# Nanobody edits against an archaeal NUDIX protein

The target is a NUDIX domain-containing protein from a Candidatus Aenigmatarchaeota archaeon.

Target sequence: MKIPRIVASVILKKENKILLVKEVLEDFNEHWIFPGGGVDFGETIFDAAKREVKEEIGLDIEIKEFLGFKEAIFPKYDYHTLIFFFMAEPLNNKIIKSDKILDARYFTKEEIKNLKLVQSAEWILEDVYKKGILG

Starting nanobody, numbered sequentially along the chain: QVQLVETGGGLVQAGGSLRLSCATSGFTLSELFQGWYRQAPGKERELVASINRYGTINYADSVKGRFTISRDNAKNTISLEMNSLKPDDTAVYYCNIVRFRRGLFDNWGQGTQVTVSS

In silico complex, binder last:
Amino acid sequence: MKIPRIVASVILKKENKILLVKEVLEDFNEHWIFPGGGVDFGETIFDAAKREVKEEIGLDIEIKEFLGFKEAIFPKYDYHTLIFFFMAEPLNNKIIKSDKILDARYFTKEEIKNLKLVQSAEWILEDVYKKGILG
Amino acid sequence: QVQLVETGGGLVQAGGSLRLSCATSGFTLSELFQGWYRQAPGKERELVASINRYGTINYADSVKGRFTISRDNAKNTISLEMNSLKPDDTAVYYCNIVRFRRGLFDNWGQGTQVTVSS
């Protein structure tokens, strides 16, 4: 049975910067993505967001705002992912990357312009900029 | 860096056979759409055969029963076996891979010419 995959993703803000990660996954190791992952059965999407950030980069977070969702729908390829984006702030500062993370950094708005991004990050960044989250 | 290299094209008589191969590098092979497309002069590029991310195989009606798509994970190759070739199969054949990560990434080879003579 084909069902949409549900992803919780986090725009983690510290001062006037947001955190992106680069994964060790060979196919995507040149692209930056917002941390997050699939919602497990039986957990809320808020718990999934917190769990994924903790697992990937070792940060505890306080969710501040639901920014919206984006849908990666490509029926030709039997691909459908629903991505929920939350703005959050870190509760601790030390990044401890998991084995799945090649790099994790905070970027200013200007620095983001120079990054190769996955599509979902490009899509939500339009909303981030319109809301003035990065000034 | 992801790279796709097609081989196996050439000139063949009608009724003959060819086997195209697409060598891939820089991929993990699960969760991919893999396809062979062709483009004849003055025509749009068309899908010939595909393996979707779940392993389901599809063929264009014009090639069903004559062409077979396959994947060899040990060799990182995608192949198209073409039998009972017709002059209408003359085209440049392209290997295509689509990867998915909260969105898609679309990759194409440079193509290999197949010419089927009468």
């Amino acid at each position: 049975m084909k069902i949409p995959r549900i992803v919780a993703s986090v725009i983690l803000k510290k001062e006037n910067k947001i955190l992106l990660v680069k994964e060790v996954l060979e196919d995507f190791n040149e692209h930056w993505i917002f941390p997050g992952g699939g919602v497990d059965f039986g957990e809320t999407i808020f718990d999934a967001a917190k769990r994924e950030v903790k697992e990937e980069i070792g940060l505890d977070i306080e969710i501040k705002e639901f920014l919206g969702f984006k849908e990666a729908i490509f029926p030709k390829y039997d691909y459908h992912t629903l991505i929920f984006f939350f703005m959050a702030e870190p509760l601790n500062n030390k990044i401890i990357k998991s084995d799945k993370i090649l790099d994790a950094r905070y970027f200013t708005k200007e620095e983001i312009k120079n990054l190769k991004l996955v599509q979902s990050a490009e899509w939500i960044l339009e909303d981030v900029y319109k809301k003035g989250i990065l000034g | 860096q992801v790279q796709l290299v097609e081989t196996g094209g050439g000139l063949v008589q009608a009724g003959g056979s060819l086997r195209l191969s697409c060598a891939t590098s820089g991929f993990t092979l699960s969760e991919l759409f893999q396809g062979w497309y062709r483009q004849a002069p003055g025509k749009e590029r068309e899908l010939v055969a595909s393996i979707n991310r779940y392993g389901t195989i599809n063929y264009a009606d014009s090639v069903k029963g004559r062409f077979t798509i396959s994947r060899d994970n040990a060799k990182n190759t995608i192949s198209l076996e073409m039998n009972s070739l017709k002059p209408d199969d003359t085209a440049v054949y392209y290997c295509n891979i689509v990867r998915f990560r909260r969105g898609l990434f679309d990759n194409w080879g440079q193509g290999t010419q197949v010419t089927v003579s009468s």

All structures and effects on binding described here are predicted, and none comes from a laboratory measurement.

## The CDR3 loop and its neighbours

The first mutant, F100M with G103Y, scores far below the starting design and has no reliable pose. In the parent sequence, CDR3 residue F100 rests against target Y77 and Y79, while G103 lies close to target A72, F74 and Q119. Losing a ring at one position or crowding the other could each be responsible.

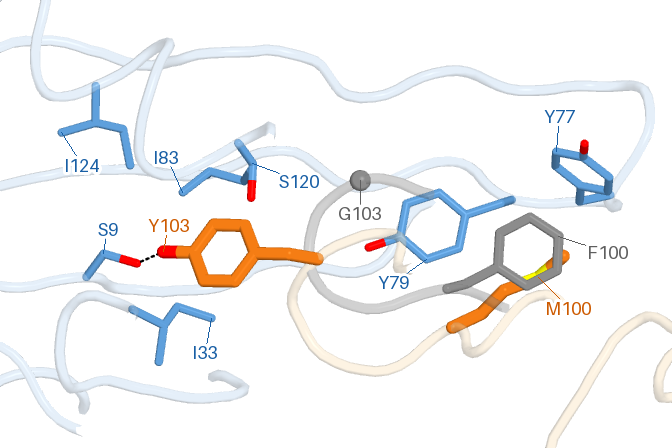
G103Y and F100M near target Y77, Y79 and S120, with old side chains gray, new ones orange and target residues blue. Here and below, any dashes link polar atoms that lie close in one sampled model; a bond that most other predictions lack is treated as absent in the text.

Y54W with R101N also scores far below, with no settled placement. Y54, in CDR2, had hydrogen-bonded to the backbone of target D78. R101 had formed a salt bridge with target E23, which neutral asparagine cannot reproduce.

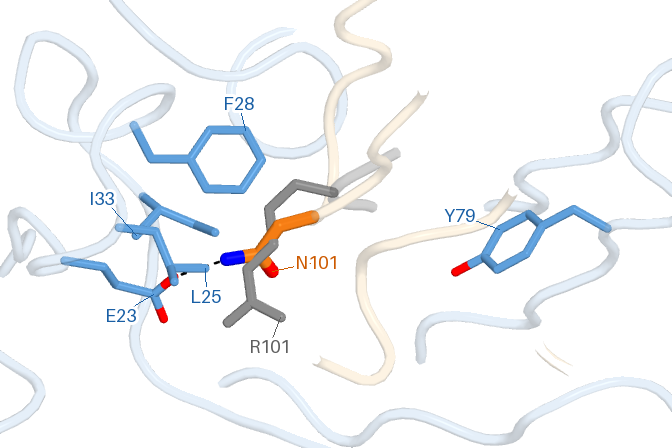
R101N with target E23, F28 and I33.

R99S with R101S scores far below the parent sequence, and the complex is again uncertain. Both CDR3 arginines had leaned on target F28, and R99 had bonded to the backbone of target D27. Serine probably lacks the reach for those contacts.

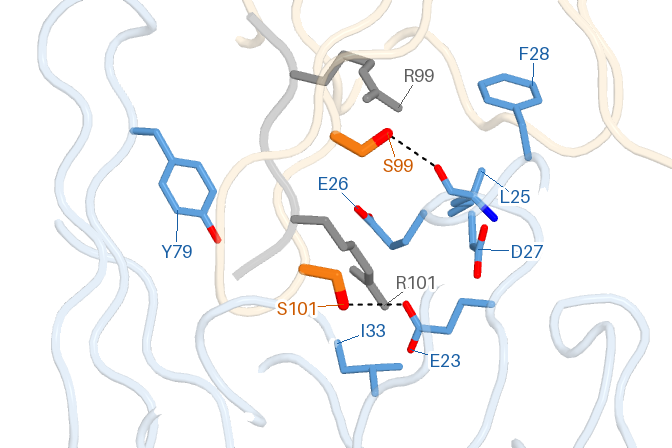
R101S and R99S with target E23, D27 and F28.

Combining F33L and F100Y gives a score far below, without a dependable pose. F33, in CDR1, and F100 had both packed against target Y77. Either the smaller leucine or the added hydroxyl may upset this aromatic cluster.

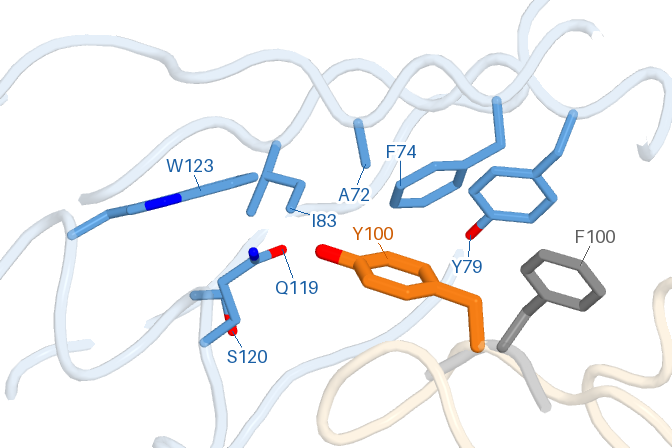
F100Y with target F74, Y79 and Q119.

F27N with R101Y scores far below and yields no convincing complex. CDR1 loses the ring that lay against target D27, and position 101 again loses the charge that paired with target E23.

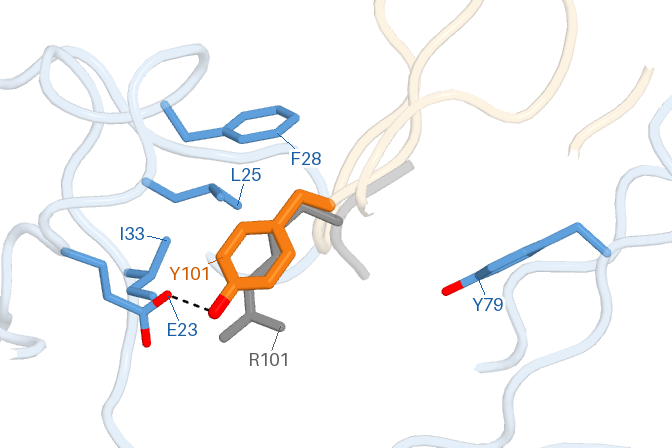
R101Y with target E23, F28 and I33.

The mutant carrying R53K and R102F scores far below too, its placement unresolved. R53, in CDR2, had rested on target Y79. R102 had run past target V7, I33 and I83 to hydrogen-bond with the backbone of target F34 and G36. Phenylalanine cannot donate those bonds, making it the likelier culprit.

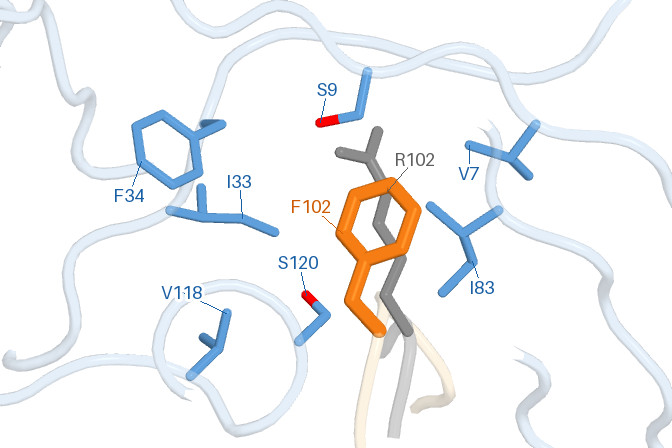
R102F with target V7, I33, F34 and I83.

## CDR2 and the target's 74–79 stretch

Y54N with D106Q scores above the starting design and becomes the parent sequence. N54 only grazes target D78, giving up the tyrosine's hydrogen bond, and Q106 brushes target Y77 where the aspartate had no stable contact. Meanwhile, binder N52 gains a bond to the backbone of target K76 and packs against target Y77. CDR2 may be seating better, though neither edit can take the credit alone.

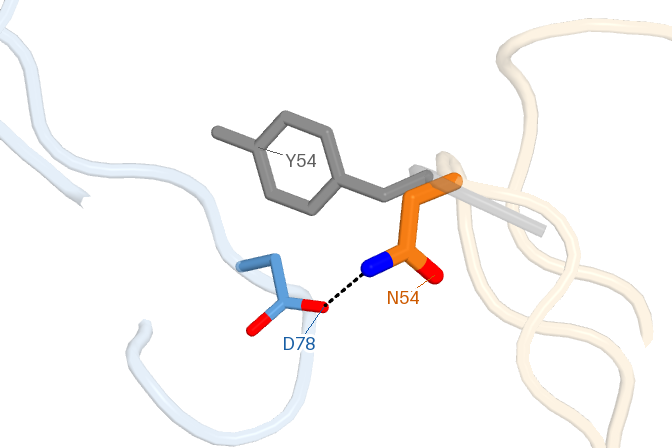
Y54N beside target D78.

## The pocket around target V7 and the loop contacts beside it

R102L with L104P scores below the new parent sequence. L102 still meets target V7 and I83, but the bonds to target F34, G36 and S120 disappear. In the same loop, P104 keeps target F74 but loses target Y77 and the backbone bond to target Q119, plausibly because proline has no amide hydrogen.

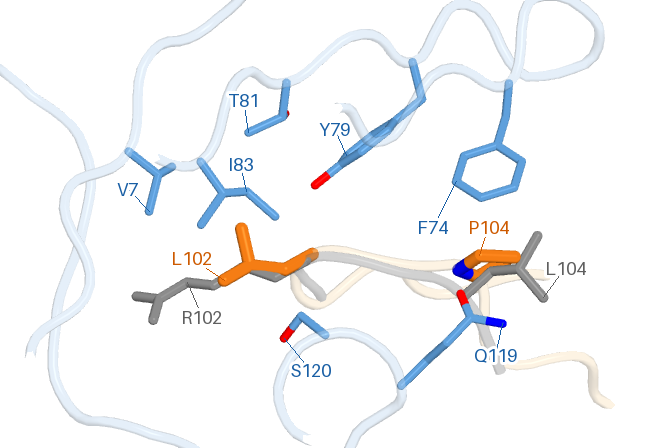
R102L and L104P with target V7, F74, I83 and Q119.

Pairing L32E with R102Y also scores below. Position 32, in CDR1, has no lasting target contact either way. Y102 packs against target V7, I33 and I83 but makes none of arginine's hydrogen bonds, and the nanobody shifts, losing its bonds to target K76. Filling this pocket seems insufficient without the polar contacts.

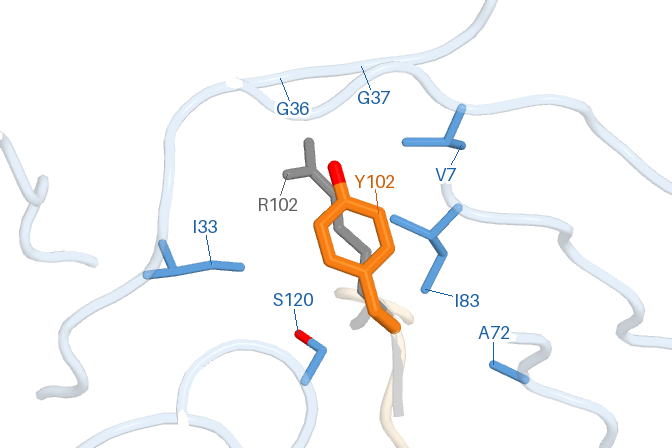
R102Y with target V7, I33, G36 and I83.

N52D with L104I scores about level with the parent sequence, which is retained. I104 preserves the contact with target F74 and the bond to target Q119 but leaves target Y77. D52 loses all of asparagine's contacts with target K76, Y77 and D78. The contacts do not explain why this costs so little, and they caution against treating N52 as essential.

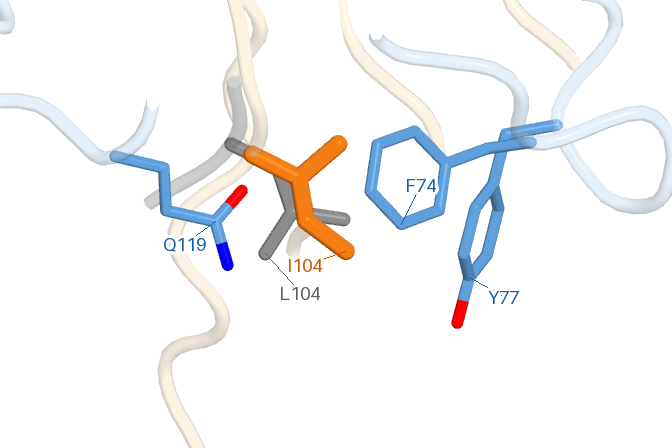
L104I with target F74, Y77 and Q119.

## CDR1, CDR3 and the target's 26–31 loop

E31K with F105I scores above the parent sequence, and both edits are carried forward. Binder position 31 makes no stable contact before or after. I105, in CDR3, stays against target H31 and releases target V118. Elsewhere, binder V2 now packs on target F28, and binder G26 forms a backbone-to-backbone bond with it. The smaller side chain may let this target loop settle against the nanobody, although the charge reversal at 31 could also contribute.

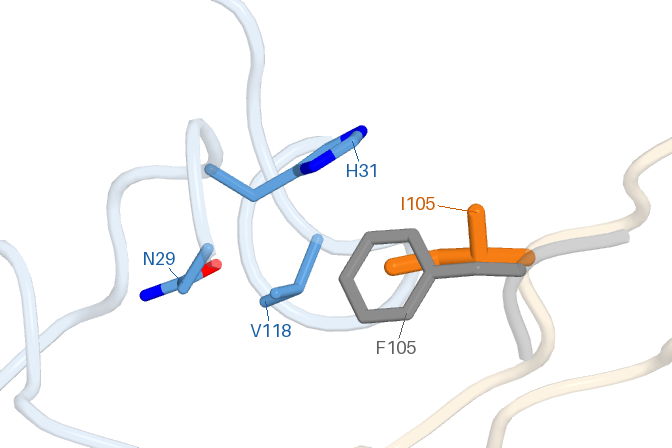
F105I with target N29, H31 and V118.

G103H with L104P scores far below this parent sequence. Where glycine sat near target A72, F74 and Y79, histidine lies against target V118, and proline again loses the bond to target Q119. Binder R102 loses its backbone bonds to target S120, and binder G26 its bond to target F28. The CDR3 turn appears to be distorted.

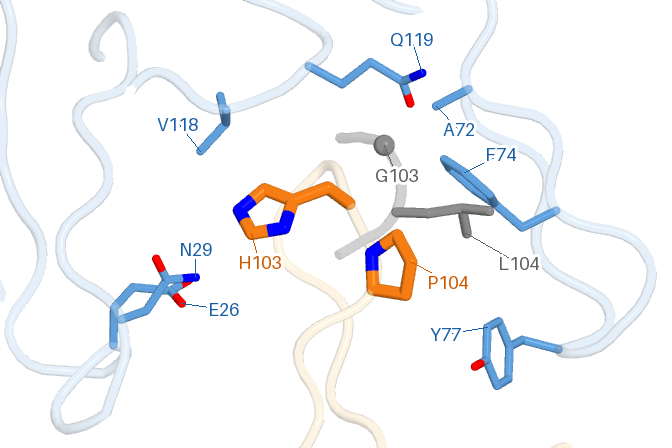
G103H and L104P with target F74, Y77, V118 and Q119.

R101S with G103H scores far below as well, with no trustworthy pose. It removes the salt bridge to target E23 and again puts a ring in glycine's place. Every mutant with a bulky residue at 103 does very poorly, suggesting little room there, though none tests it alone.

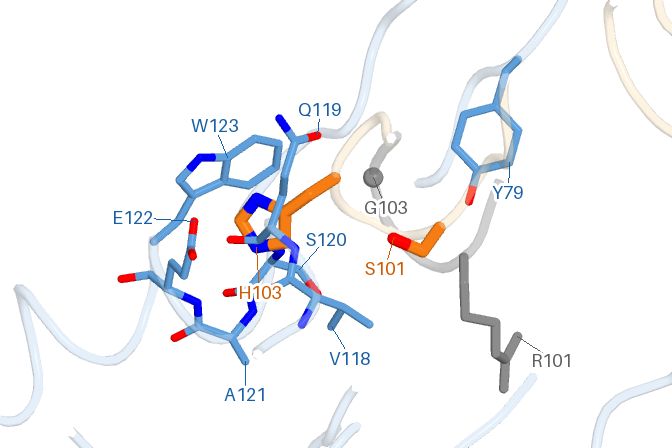
G103H and R101S laid onto the parent sequence's pose, near target Y79, V118, Q119 and S120.

## The aromatic face at target Y77 and Y79

The N54W and F100L mutant scores below the parent sequence. W54 packs against target D78, which asparagine had only skimmed, and binder N52 loses its bond to target K76. L100 still touches target Y77 and Y79, but may fit them less well than a flat ring.

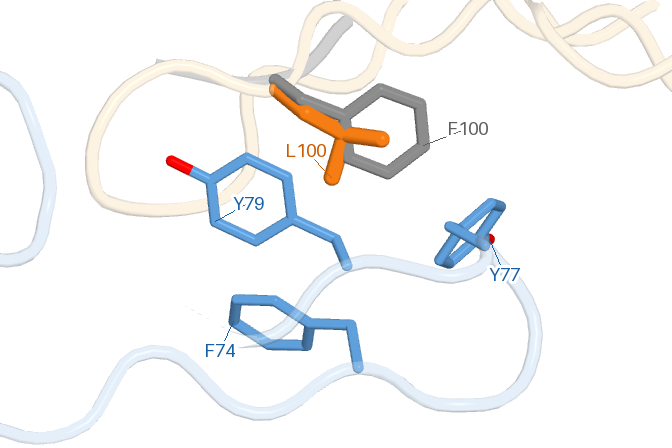
F100L with target F74, Y77 and Y79.

F100I with I105V scores far below. I100 likewise reaches both target tyrosines, and V105 touches target F28 as well as H31. However, binder V2 and G26 let go of target F28, and R102 loses its bond to target F34. The branched isoleucine may disturb the loop, consistent with every replacement of F100 appearing in a lower-scoring mutant.

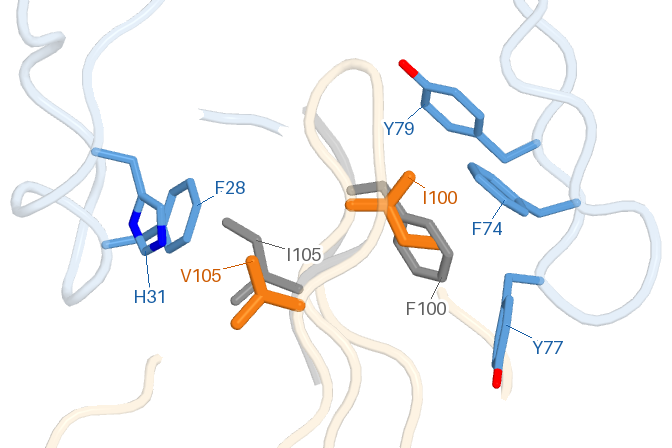
F100I and I105V with target F28, H31, Y77 and Y79.

## The charged contact at target E23

R101S with L104P scores below the parent sequence. S101 hydrogen-bonds to target E23 but loses arginine's packing on target I33 and V118, while binder R102 takes over the salt bridge. The backbone bonds from P104 to target Q119 and from R102 to target S120 are absent. The drop is smaller than when either edit accompanies G103H, which points to histidine as especially costly.

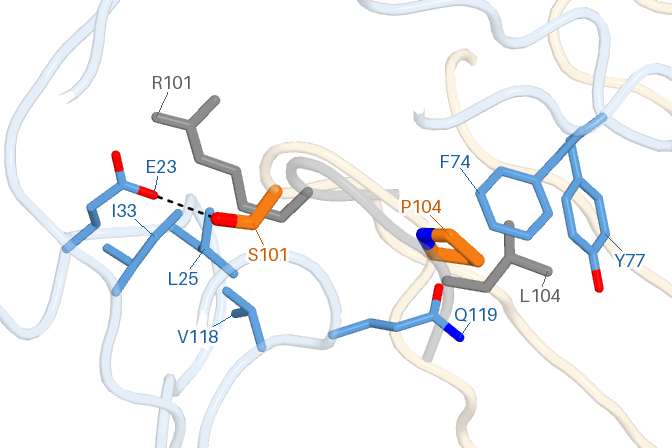
R101S and L104P with target E23, I33, F74 and Q119.

R101S with I105V scores below too. S101 again bonds to target E23, and R102 again supplies the salt bridge. V105 keeps target H31, but the bond from binder G26 to target F28 is lost. Serine removes a possible repulsion from nearby target R5, yet that apparently does not make up for what is given away.

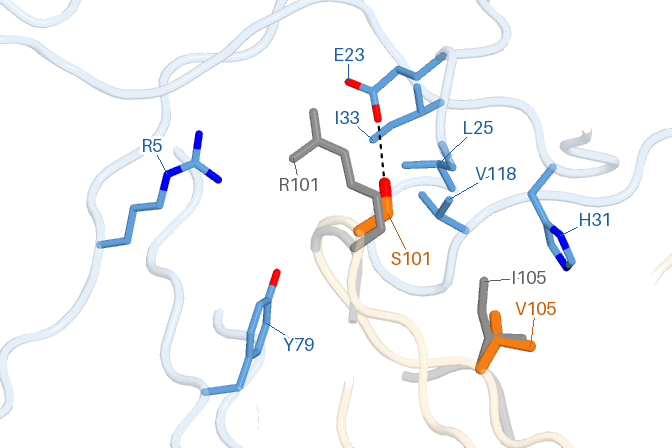
R101S and I105V with target R5, E23, H31 and I33.

## What this target wants

The best design carries E31K, Y54N, F105I and D106Q. It scores far above the start, with a confidently predicted interface.

Its sequence is: QVQLVETGGGLVQAGGSLRLSCATSGFTLSKLFQGWYRQAPGKERELVASINRNGTINYADSVKGRFTISRDNAKNTISLEMNSLKPDDTAVYYCNIVRFRRGLIQNWGQGTQVTVSS

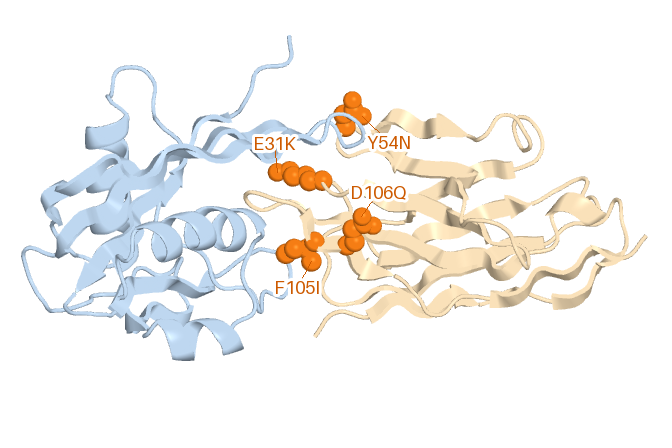
The whole final complex, with the target pale blue, the binder pale orange and side chains that differ from the start as orange spheres.

The predictions favor an intact F100–R101–R102–G103 core in CDR3, although every edit was tested with a partner. Position 100 suits phenylalanine against target Y77 and Y79. Position 101 suits a long, positive side chain that reaches target E23. Position 102 suits arginine, which combines packing on target V7, I33 and I83 with bonds to the backbone of target F34 and G36. Position 103 appears to need glycine's small size.

Beside that core, the predictions favor leucine or isoleucine at 104, against target F74 and bonded to target Q119, and isoleucine at 105, against target H31. Binder F33, Y37 and V98 hold target K76 and Y77, while V2 and G26 hold target F28. N54 with Q106, and K31 with I105, are supported only as pairs.

They disfavor rings at 103, proline at 104, replacing either central arginine and, less clearly, tryptophan at 54 or valine at 105. Touching the same target residues is not enough, since several mutants keep their local packing yet lose hydrogen bonds elsewhere and score below their parent sequence.